# Interface changes in a minibinder against a DUF3088 domain-containing protein

The target was a DUF3088 domain-containing protein from Alphaproteobacteria.

Target sequence: MSDAPDRLFILDREFDDPAFPGASFYCRDCILVEGLLAMFPERTTHLEVIRVPWPRPRPLVVEAIGEANQNLPALVFSDGGYVNDIKPLLEALHTRHGFPEPHP

Starting binder sequence: SYRQELRDIIEKARKIAKELKSKEAREYAYQMHYDQLERVYKEEKKELKEEGKGEKELKEAEELYLSMLKELREIFSQ

The predicted pose of the binder on its target:
Amino acid sequence: MSDAPDRLFILDREFDDPAFPGASFYCRDCILVEGLLAMFPERTTHLEVIRVPWPRPRPLVVEAIGEANQNLPALVFSDGGYVNDIKPLLEALHTRHGFPEPHP
Amino acid sequence: SYRQELRDIIEKARKIAKELKSKEAREYAYQMHYDQLERVYKEEKKELKEEGKGEKELKEAEELYLSMLKELREIFSQ
Repeated sequence: MSDAPDRLFILDREFDDPAFPGASFYCRDCILVEGLLAMFPERTTHLEVIRVPWPRPRPLVVEAIGEANQNLPALVFSDGGYVNDIKPLLEALHTRHGFPEPHP
Repeated sequence: SYRQELRDIIEKARKIAKELKSKEAREYAYQMHYDQLERVYKEEKKELKEEGKGEKELKEAEELYLSMLKELREIFSQ
């Protein structure tokens, strides 16, 4: 059993894109994960949640899982490995941290 | 093809970078083309997995993508 938390990288909940001056955005997949964190706070005790700004490069993500893997959200496992696609990420939240699974 | 899609994005970025002078405009173009490369790579990775391809094909796709990111940095660092 690992003592270290898994690291959950998500984009800042609200961010700007200079291509669209004056507009605010959220990441669709990241906001889904934020909803899980907000609704099941008791399931987050072994997660380190790291929010990062939108522009690339994202140095903390690069250091954790490499330059090719900067799409978020990403869950980095304390015992090695990671997922950064939404479907396997939600599955990993369920199996590793006890979140409910998405309804089929 | 995947290679040609990435190359097309890089060549468009190269042409645009020659025309843009302000730091703000160049940063915008850099981030826009970065996003386009990432979307192409993410889709290719998904398709390779759905086709049951192995680690060799996934690694080759990643290596090409990383080389395109390096080119993009060089284009906009001038």

All structures and binding outcomes below were computed, and none was measured.

## Binder position 31 and the target's W54–R56 loop

The first candidate modeled was Q31D, which appeared to impair binding. In the parent, binder Q31 lay against target W54, P55 and R56 and hydrogen-bonded to the R56 backbone. The candidate could not be placed reliably, but aspartate, being shorter and lacking an amide donor, plausibly could not keep that bond.

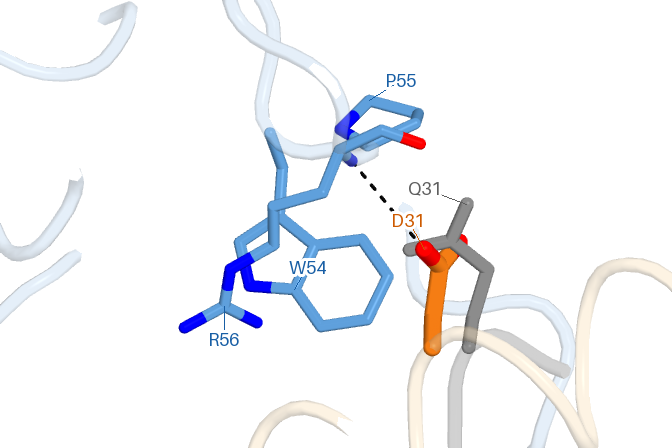
Q31D beside target W54, P55 and R56, with the old side chain gray, the new one orange and target residues blue. Dashes in these pictures mark polar contacts in a single prediction; the text goes by what most predictions agree on, which may be fewer bonds.

Given Q31V, the binder was predicted to bind far worse. No dependable pose emerged. Valine's short, branched side chain cannot hydrogen-bond and is less suited to a helix, which may explain the heavier penalty.

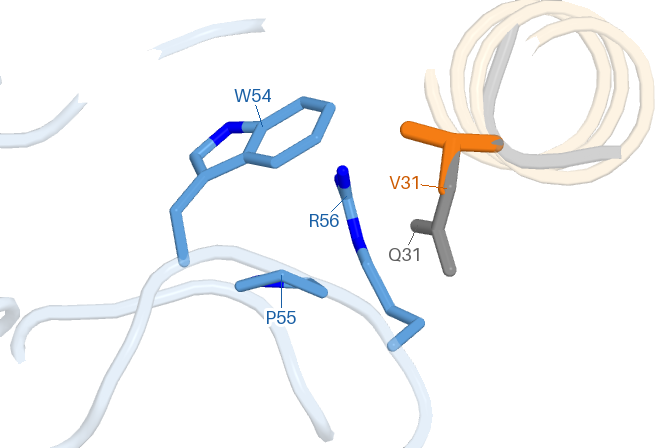
Q31V laid onto the parent's pose, with target W54, P55 and R56.

## Contacts along helices 2 and 3

With Y41Q+R73Y present, the binder's hold was expected to loosen greatly. Binder Y41 had rested on target A68, and binder R73 had formed a salt bridge with target E67. The new pose was uncertain, and losing either the ring or the charge could have been responsible.

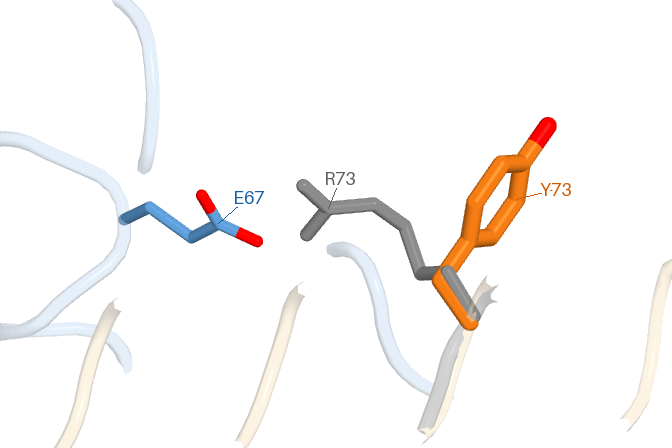
R73Y overlaid on the parent's pose, with target E67.

Modeling Y28D+E38Y indicated severely impaired binding. The changes removed the binder ring that covered target P18 and A19 and the carboxylate paired with target R56. No reliable complex was obtained, and the two effects could not be separated.

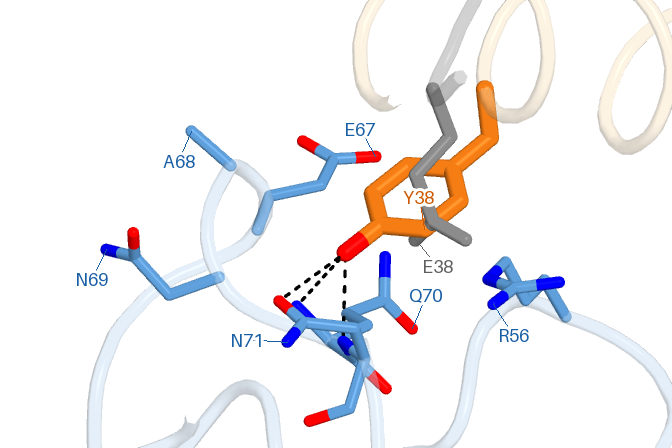
E38Y with target R56 and E67–N71.

A binder given Y28R+L66F was predicted to bind much worse, and its placement was unresolved. Arginine may be a poor partner for nonpolar target P18 and A19, while phenylalanine may have crowded the spot where binder L66 met target E67 and A68.

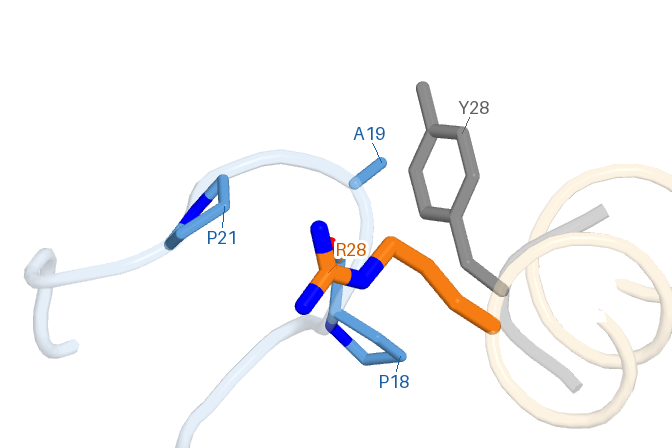
Y28R near target P18, A19 and P21.

When Q31A+L66R was present, the computed hold weakened sharply, leaving no trustworthy pose. Alanine could not supply the side-chain hydrogen bond from binder Q31 to target R56, and arginine put a flexible, charged group at a leucine packing site. Either could have contributed.

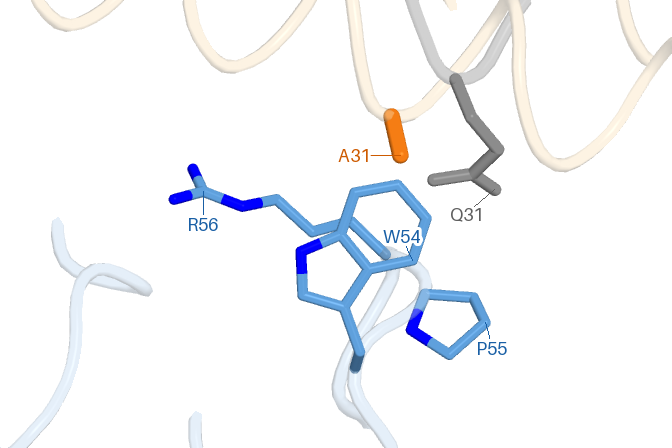
Q31A beside target W54, P55 and R56.

The model of Y30W+Q31D suggested greatly impaired binding. Binder Y30 had only grazed target R56. Because Q31D alone cost less, the tryptophan probably added to the penalty, although the uncertain pose could not show how.

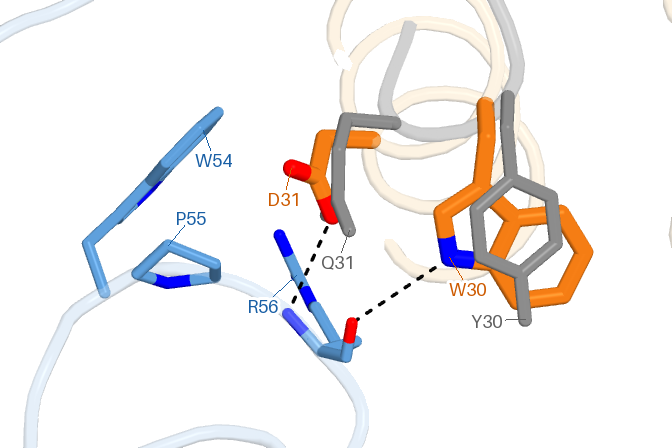
Y30W+Q31D with target W54, P55 and R56.

Given R7E+E38D, the binder was expected to bind worse. Binder R7, on helix 1, had no persistent target contact, whereas E38 paired with target R56. The shorter aspartate may have reached that arginine poorly, but the pose was unresolved and the charge reversal at position 7 could also have mattered.

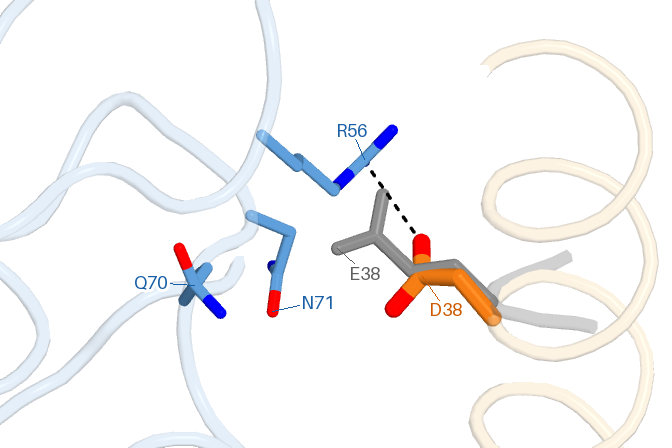
E38D with target R56, Q70 and N71.

## Helix 2, from target P18 to target N71

With Y28W+M32I in place, the predicted hold tightened greatly, and this candidate became the parent. Binder M32 had made no lasting contact, but I32 settled against target P18 and A19. Binder W28 kept the tyrosine's contact with P18, though not with A19, and binder Q31 lost contact with target W54. Better nonpolar coverage of the proline and alanine could explain the gain, with neither change credited alone.

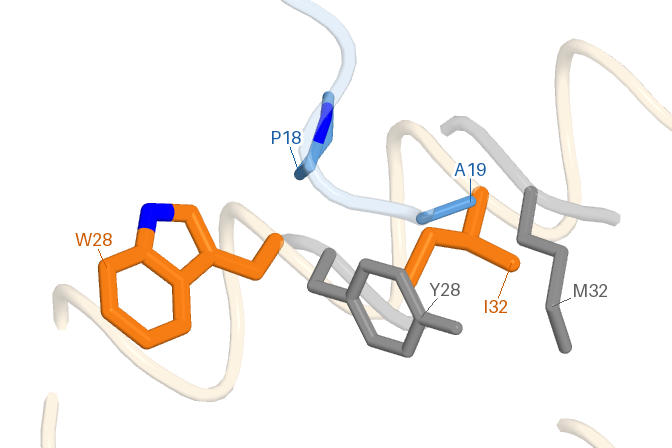
Y28W+M32I with target P18 and A19.

Y34D+Y41V was modeled next and appeared to impair binding severely. Binder Y34 had leaned on target R56 and hydrogen-bonded to target Q70, while binder Y41 met target A68. The smaller replacements probably could not span those distances, though no reliable pose confirmed this.

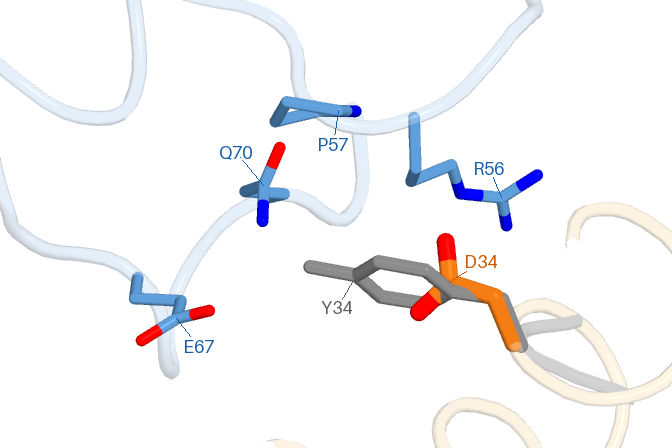
Y34D laid onto the parent's pose, with target R56, P57, E67 and Q70.

A binder carrying E24K+Y41W was predicted to bind better, and both changes were kept. Binder W41 preserved the contact with target A68 and added a hydrogen bond to its backbone, for which the indole NH is a suitable donor. Binder K45 also gained a hydrogen bond to target N69. Position 24 made no steady contact before or after, so tryptophan was the likelier contributor, although it was not tested alone.

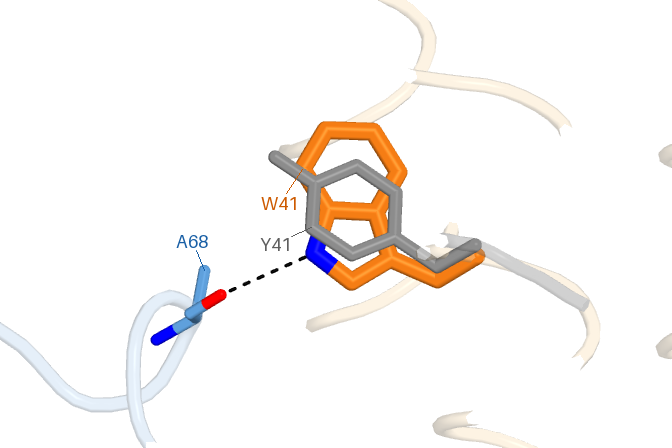
Y41W beside target A68.

Once Q31A+D35Q was introduced, the computed hold loosened greatly and the pose became uncertain. Binder D35 had touched target W54 and formed a salt bridge with target R56, despite lying near the like-charged target D17. Removing that charge along with the hydrogen bond from binder Q31 probably left R56 poorly held.

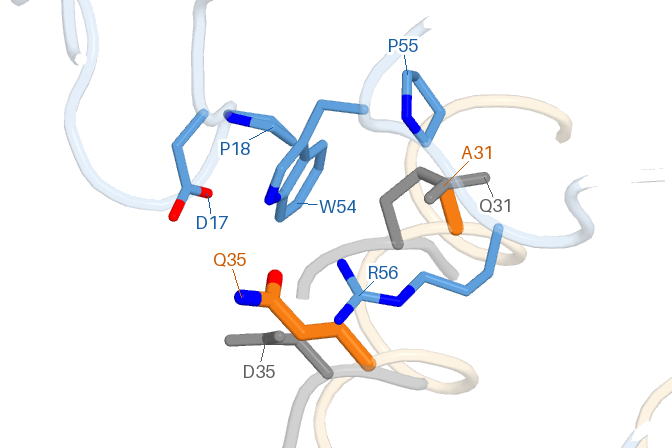
Q31A+D35Q with target D17, P18 and W54–R56.

Modeled on its own, K42V appeared to enhance binding and was carried forward. Binder K42 had only brushed target N71, whereas V42 sat against it, and binder E38 gained contact with N71 too. A compact side chain may have let this loop approach more closely than a long, mobile lysine did.

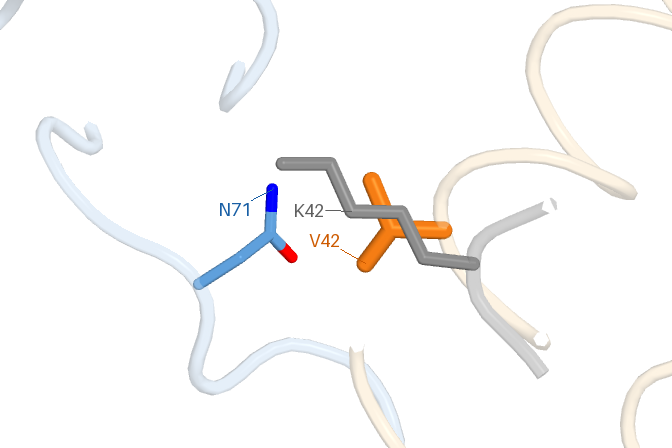
K42V beside target N71.

## Around target R56 and the P18–A19 patch

Given Q31R+E38Q, the binder was predicted to bind far worse. The changes replaced the glutamine bonded to the backbone of target R56 with a positive residue and neutralized an acid paired with that arginine. Poorer charge complementarity was a reasonable inference, although the candidate had no dependable placement.

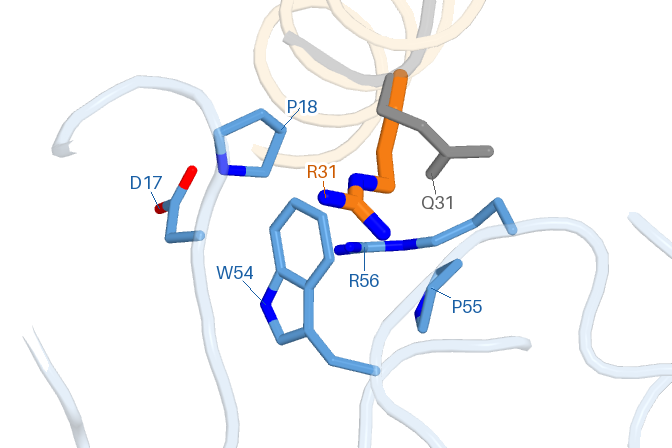
Q31R superposed on the parent's pose, with target D17, P18 and W54–R56.

With W28Y+I32M restoring the starting residues, the hold was expected to loosen. Binder Y28 still met target P18, but binder M32 reached only target A19, where isoleucine had covered both. This again suggested that fuller coverage of the proline was useful.

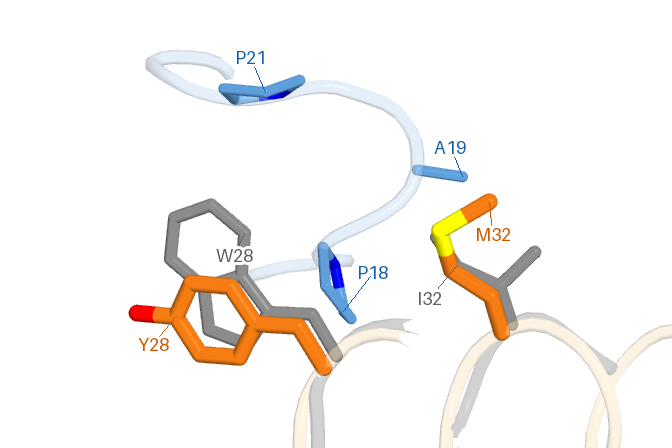
W28Y+I32M near target P18, A19 and P21.

In the model, E38Y+Q78S appeared to impair binding severely. Binder Y38 contacted target R56, A68, Q70 and N71 and hydrogen-bonded to Q70 and N71, but the salt bridge was gone. Although binder Y34 gained contacts with target P57 and E67, binder Q31 lost its hold on target P55 and R56, binder I32 left target P18, and binder R39 came near the like-charged R56. Binder position 78 remained without steady contact. The bulky ring probably shifted the interface at a cost its new bonds could not repay.

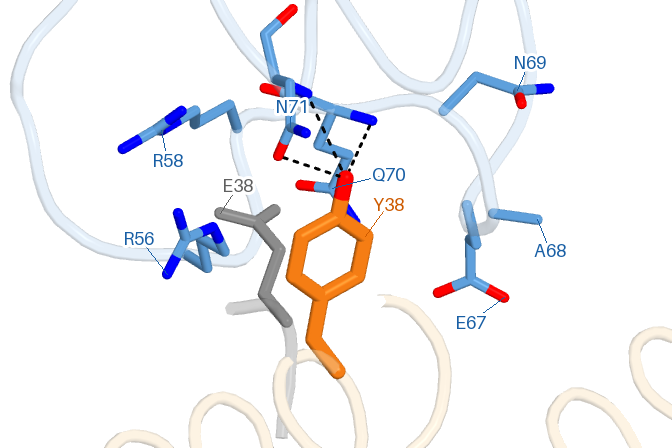
E38Y with target R56, R58 and E67–N71.

Given D35L alone, the binder was predicted to bind much worse. Leucine retained contact with target W54 and removed the charge near target D17, but no longer engaged target R56. Binder E38 also lost contact with target N71. The salt bridge seemed to be worth more than relief of the nearby repulsion.

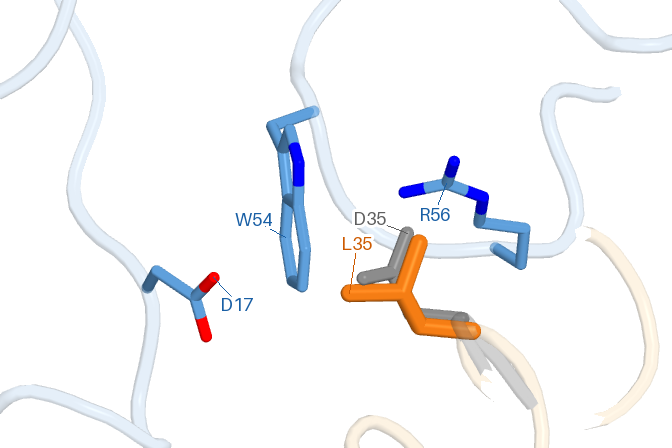
D35L with target D17, W54 and R56.

With E38N+L66T present, the computed hold weakened greatly. Binder N38 still touched and hydrogen-bonded to target R56, but without a charge pair, and binder T66 only skimmed target E67 and A68. Binder D35 moved away from target D17 and lost its packing against R56, while binder V42 parted from target N71. Both weaker electrostatics and looser packing may have contributed.

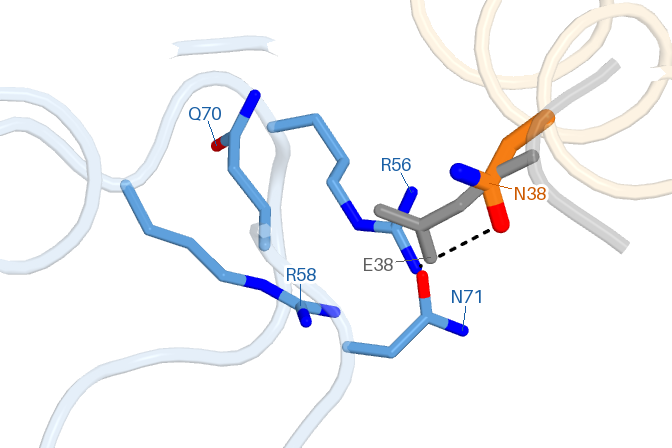
E38N with target R56, R58, Q70 and N71.

## The interface as a whole

The best design carried E24K+Y28W+M32I+Y41W+K42V and was predicted to bind far better than the starting binder. Its confidently modeled interface also included a salt bridge between binder K49 and target D85.

Final sequence: SYRQELRDIIEKARKIAKELKSKKAREWAYQIHYDQLERVWVEEKKELKEEGKGEKELKEAEELYLSMLKELREIFSQ

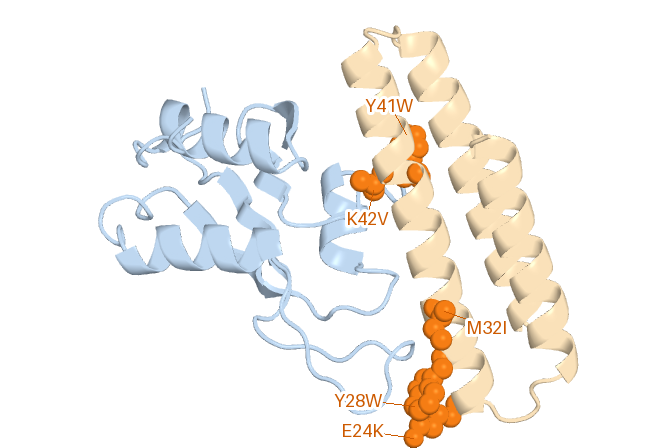
The final complex, with the target pale blue, the binder pale orange and side chains that differ from the start as orange spheres.

The predictions favored a binder that surrounded target R56, with D35 and E38 supplying negative charge, Q31 bonding to its backbone, and Y34 lying alongside it while reaching target Q70. On one flank they favored nonpolar W28 and I32 together over target P18 and A19. On the other they favored a large ring with a hydrogen-bond donor at binder position 41, facing target A68, and a compact valine at 42, facing target N71. On helix 3, binder E62, Y65, L66, L69 and R73 covered target E67 and A68, although none was tested alone.

The predictions disfavored aspartate or valine at binder position 31 and leucine at 35. Every candidate that replaced binder E38 or L66, or put a charge at 28, also fared worse, though always alongside another change. Extra contacts elsewhere did not appear to compensate for giving up the charge pairing and backbone hydrogen bond at target R56.